The target was a HicB family antitoxin from Ignavibacteriota, or possibly one domain of it, belonging to a type II toxin-antitoxin system. The binding site spanned several strands, their adjoining loops and a helical surface bearing both hydrophobic and acidic side chains.

Target sequence: MEYLIIIEKSKTGYSAYPPDLPGVGVTGKTKKLVLALIKEAIEFHLEDIYSSGKKIPKPKNEAATVTVKIKAA

Starting design, an 84-residue minibinder: SDYFVQEAEQYANQFATPPQKEIIYEYAERLQDLVDNSPDPEAITDDEVLAVVEDIEDEKLKERMEFWARFEFRRLMRELRRRR

The structures and outcomes here all came from prediction, and no binding was measured.

At the start, binder helix 1 presented Q10, N13 and Q14 to the target's strands and the loop at T12. Binder helix 4 set F67 and F71 against target V24, V26, A41 and F44, with R70, R74, R75 and R78 along the target's helical surface. Each design was compared with the parent, meaning the best sequence up to that point. All swaps refer to the binder.

## Design 1: positions 67, 70 and 71

With F67->I, R70->E and F71->Y in helix 4, computed binding went down. The model could not place this binder reliably, so the new contacts were unknown. In the parent, both phenylalanines covered largely hydrophobic target surface and R70 formed a salt bridge with target D48. A glutamate might repel D48, but losing a ring or adding a hydroxyl could also have hurt.

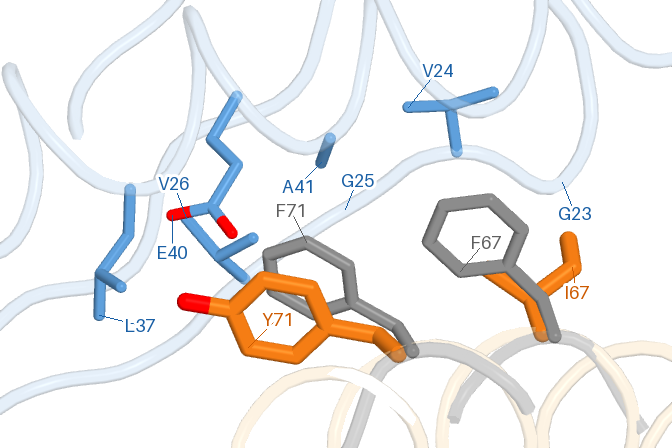
F67->I and F71->Y overlaid on the parent's pose near target V24, V26 and A41, with old side chains gray, new ones orange and target residues blue. In every panel, a dashed line is a polar contact in that particular model; the text goes by what most predictions agree on, which may be fewer bonds.

## Design 2: positions 10 and 14

Q10->H and Q14->D in helix 1 left computed binding about level, and the parent stayed. H10 only grazed target T27, losing the hydrogen bond to the G28 backbone. D14 still touched target S15 and T27 but gave up the hydrogen bonds to S10 and T12. Binder F15 gained contact with target S15 and G25, which may have offset those losses.

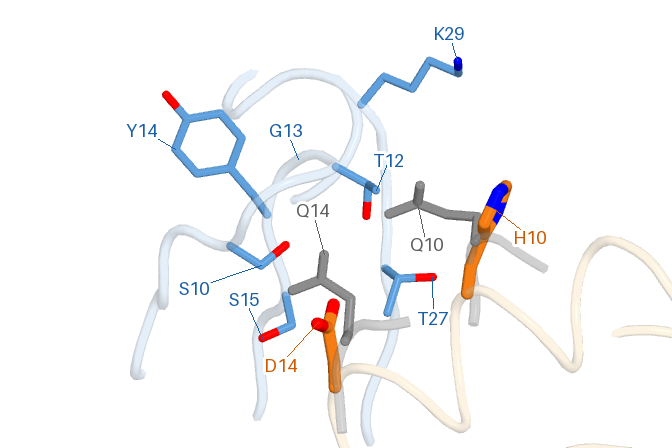
Q14->D and Q10->H near target S10, T12, S15 and T27.

## Design 3: positions 13 and 70

The design carrying N13->Y and R70->V was inferior by the score, and its placement was uncertain. N13 had rested against target T12, while R70 had lain along target F44 and paired with D48. Valine cannot make that salt bridge, a plausible cost, although the bulky tyrosine may have contributed.

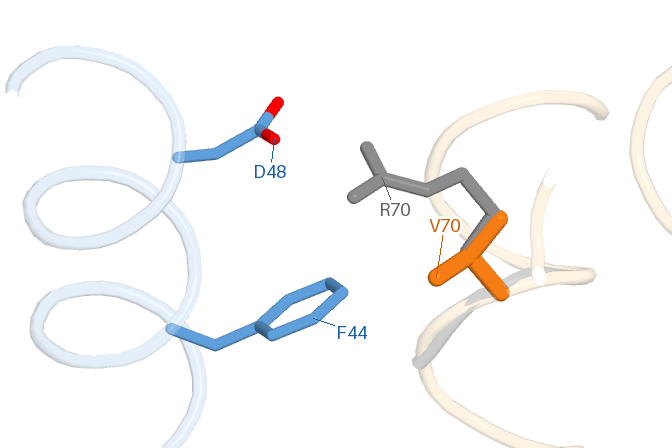
R70->V overlaid on the parent's pose beside target F44 and D48.

## Design 4: positions 13 and 63

After N13->D and E63->Q, computed binding went up, and this became the parent. D13 turned a simple contact with target T12 into a hydrogen bond, a natural role for a carboxylate. Q63, in helix 4, brushed target P22, where the glutamate had made no lasting contact. Binder F15 also settled against target S15, Y17 and G25. Neither swap could be credited alone.

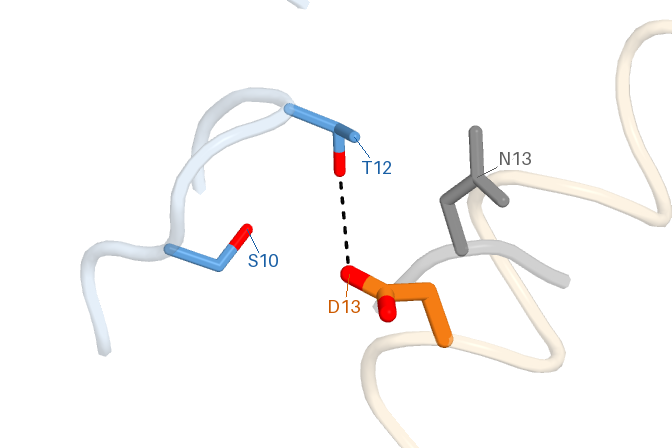
N13->D beside target S10 and T12.

## Design 5: positions 10, 14 and 15

Q10->N, Q14->F and F15->M gave what was expected to be a weaker binder, with no dependable docked structure. In the parent, Q10 hydrogen bonded to the target backbone at T12 and G28, Q14 to target S10 and S15, and F15 spread across the strands. Shortening the first, making the second nonpolar and removing the third's ring could each have loosened helix 1.

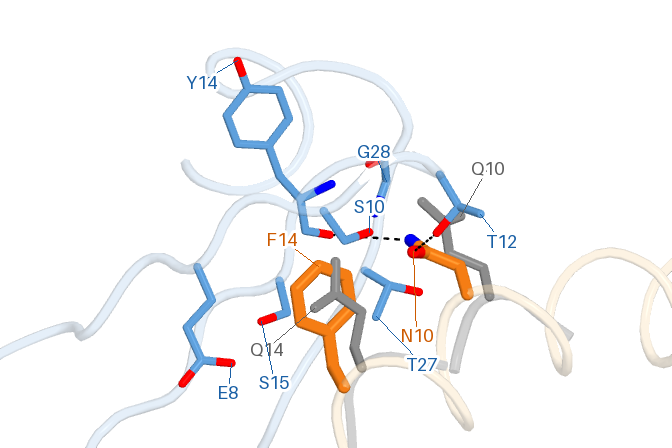
Q14->F and Q10->N near target S10, T12, S15, T27 and G28.

## Design 6: positions 14, 71 and 74

Combining Q14->Y, F71->Y and R74->K sent computed binding sharply down, and the binder's position was unresolved. Q14 had been hydrogen bonded to target serines, F71 had nestled among target V26, E40, A41 and F44, and R74 had leaned on F44. A ring at 14 may have crowded the strands, or a hydroxyl at 71 may have been awkward to bury.

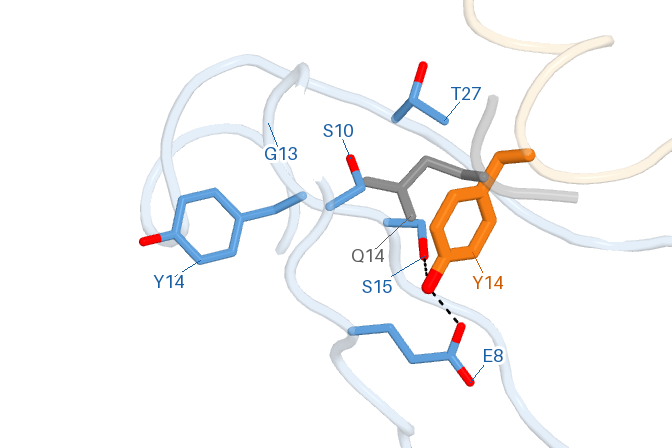
Q14->Y near target S10, S15 and T27.

## Design 7: positions 13, 64 and 71

D13->S, R64->F and F71->S made a design far inferior by the score. No trustworthy complex emerged. D13 had hydrogen bonded to target T12, and R64 had touched target G23. Replacing F71 with a small polar residue probably left hydrophobic target surface uncovered, though that swap was not tested alone.

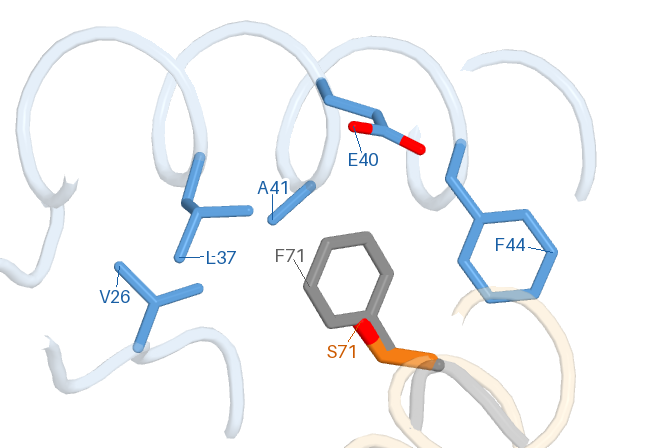
F71->S overlaid on the parent's pose among target V26, L37, E40, A41 and F44.

## Design 8: positions 10, 42 and 70

With Q10->M, E42->L and R70->K, the design was expected to be a stronger binder, and all three swaps were carried forward. M10 lay against target T27 and G28 without the glutamine's backbone hydrogen bonds, suggesting that nonpolar contact sufficed there. K70 preserved both the contact with target F44 and the salt bridge to D48. Binder position 42, in a loop, had no steady target contact before or after.

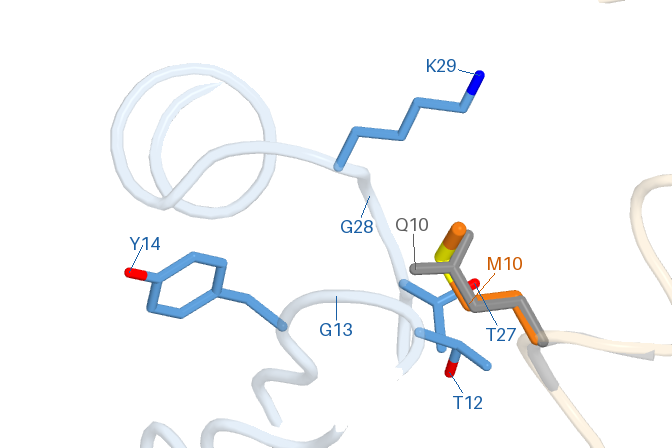
Q10->M near target T27, G28 and K29.

## Design 9: positions 27 and 64

Y27->K and R64->Q proved superior by the score, giving the next parent. Binder position 27, in helix 2, stayed off the interface, and Q64 touched target G23 more lightly than the arginine had, so the swapped residues' own contacts explained little. Elsewhere, binder Q63 gained contact with target P22 and G23, and F15 with V26, perhaps reflecting a small change in seating.

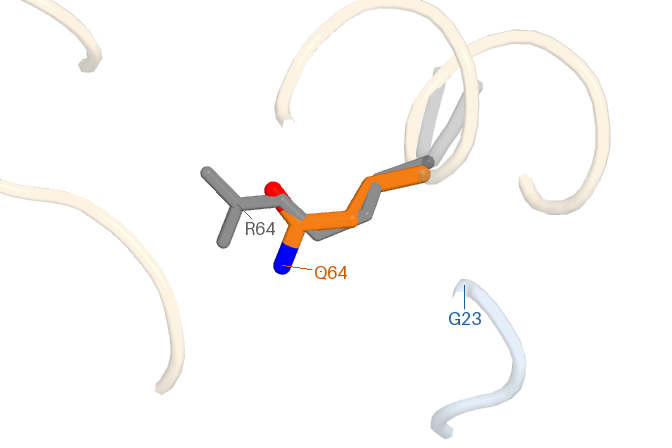
R64->Q beside target G23.

## Design 10: positions 67 and 75

For F67->K with R75->K, computed binding went down steeply, and the model found no convincing arrangement. F67 had covered target G23, V24, A41 and F44, and R75 had rested on target L37. Putting a charge on that mostly nonpolar patch seemed a likelier cause than exchanging one basic residue for another.

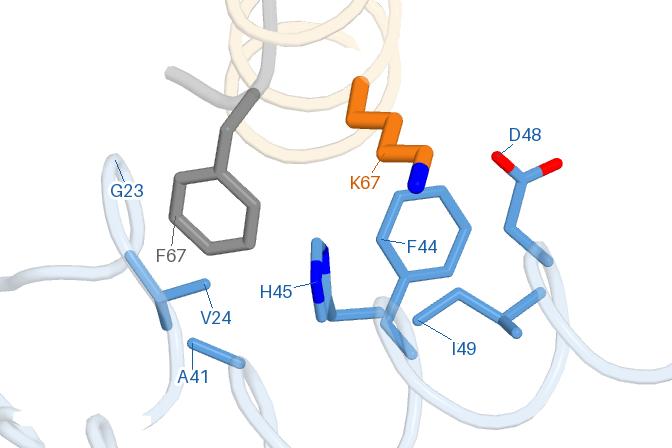
F67->K near target G23, V24, A41, F44 and H45.

## Design 11: positions 14 and 70

Q14->K plus K70->V was expected to be a much weaker binder. K14 formed a new salt bridge with target E8, but the glutamine's hydrogen bonds to target S10 and the G13 backbone disappeared. V70 still touched target F44 but could not pair with D48. Binder D13 also lost its hydrogen bonds to target S10 and T12, and Q63 left P22. The new ion pair apparently could not make up for all this.

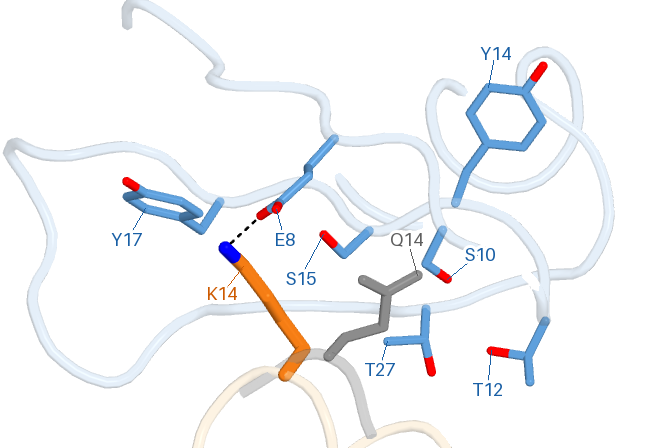
Q14->K near target E8, S10, S15 and Y17.

## Design 12: positions 67 and 78

F67->M and R78->N came out far inferior by the score. M67 touched target G23 and H45 but not V24, A41 or F44, suggesting that a flexible hydrophobic chain was a poor stand-in for the ring. The short, neutral N78 lost the salt bridge to target E40. In helix 1, D13's hydrogen bonds went too, and Q14 traded the target's G13 backbone for S15.

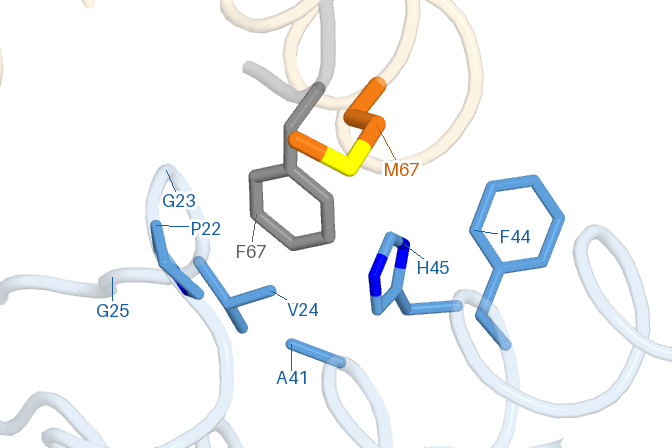
F67->M near target G23, V24, A41, F44 and H45.

## Design 13: positions 10 and 60

When M10->E was paired with K60->E, computed binding went down. E10 made a salt bridge with target K29 but gave up the methionine's contact with T27 and G28. The hydrogen bonds from binder D13, and from Q14 to the target's G13 backbone, were also lost, although Q14 gained one to S15. Binder position 60 made no steady target contact either way. Again, a new ion pair seemed poor compensation for disturbing helix 1.

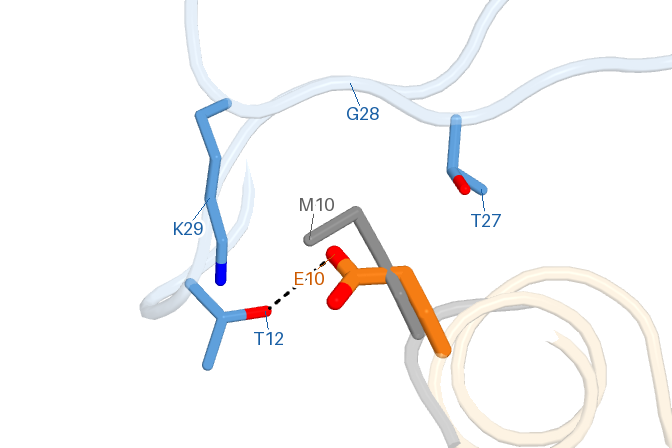
M10->E near target T27, G28 and K29.

## Design 14: positions 44 and 74

The swaps I44->V and R74->H were superior by the score, and both passed into the parent. H74 stayed against target F44, where a ring could suit the aromatic surface, but dropped the salt bridge to E47. Binder position 44, in a loop, remained off the interface. Binder D13 lost its hydrogen bond to target S10, and F67 its contact with F44, so the contacts did not account for the gain.

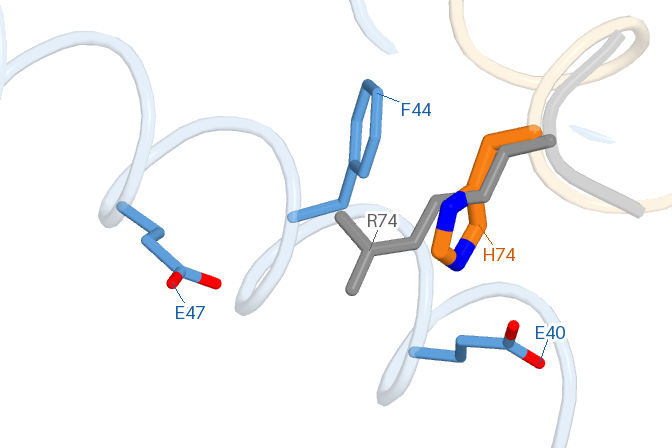
R74->H near target E40, F44 and E47.

## Design 15: positions 13, 64 and 74

D13->Y, Q64->T and H74->W yielded a design expected to be a weaker binder. Y13 touched target T12 without hydrogen bonding to it, and T64, like the glutamine, only skimmed target G23. W74 reached target E40 as well as F44, and binder F71 gained L37, but Q14 lost its bond to the target's G13 backbone. The lost hydrogen bonds may have outweighed the added packing.

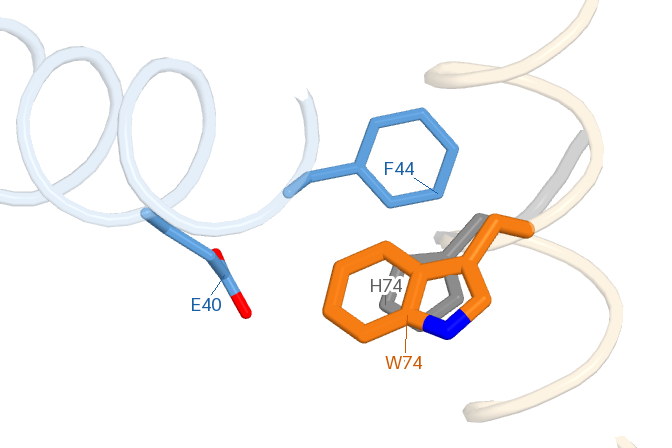
H74->W beside target E40 and F44.

## Design 16: positions 63 and 70

Following Q63->N and K70->V, computed binding went down a long way, leaving the docking uncertain. Q63 had rested on target P22, which a shorter amide might not reach, and K70 had bridged to target D48. Every design with valine at 70 lost ground, pointing to that salt bridge, though each also carried another swap.

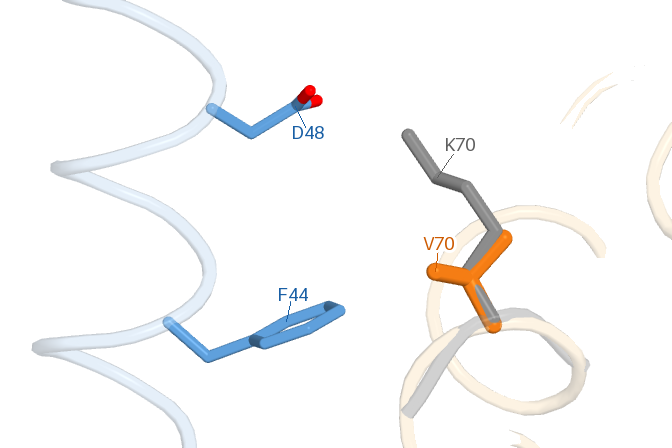
K70->V overlaid on the parent's pose beside target F44 and D48.

## The overall result

Design 14 was the best, far superior to the start by the score and with a confidently predicted interface. It carried Q10->M, N13->D, Y27->K, E42->L, I44->V, E63->Q, R64->Q, R70->K and R74->H.

Final sequence: SDYFVQEAEMYADQFATPPQKEIIYEKAERLQDLVDNSPDPLAVTDDEVLAVVEDIEDEKLKQQMEFWAKFEFHRLMRELRRRR

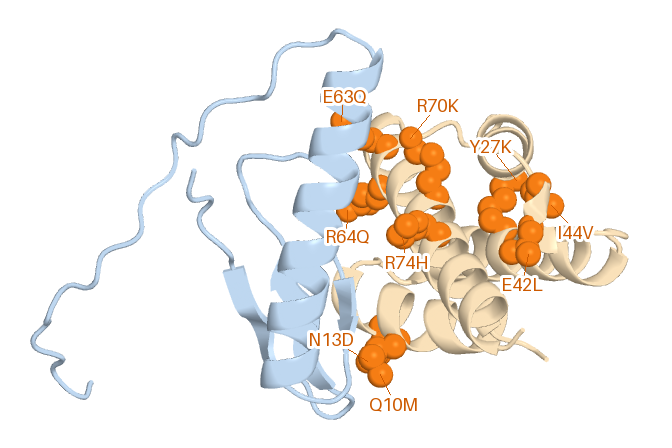
The whole final complex, with the target pale blue, the binder pale orange and side chains that differ from the start as orange spheres.

## What the target wanted

Because swaps always came in groups, these preferences were inferences. On binder helix 4, the predictions favored phenylalanine at 67 and 71 over the hydrophobic patch around target V24, V26 and A41, and a long, positive side chain at 70 to span target F44 and reach D48. Histidine at 74 suited F44, and glutamine at 63 met P22. The best design also retained R75 against target L37 and R78 paired with E40, while leaving binder D46 close to the like-charged target D48.

On helix 1, the predictions favored methionine at 10 against target T27 and G28, aspartate at 13 hydrogen bonded to T12, and phenylalanine at 15 across the strands. Position 14 did best with a modest polar residue, glutamine, although aspartate was tolerated in one pairing.

The predictions disfavored designs that replaced either helix 4 phenylalanine, removed the positive charge at 70, put aromatic rings at 13 or 14, or gained a salt bridge to target E8 or K29 at the expense of helix 1's existing packing and hydrogen bonds.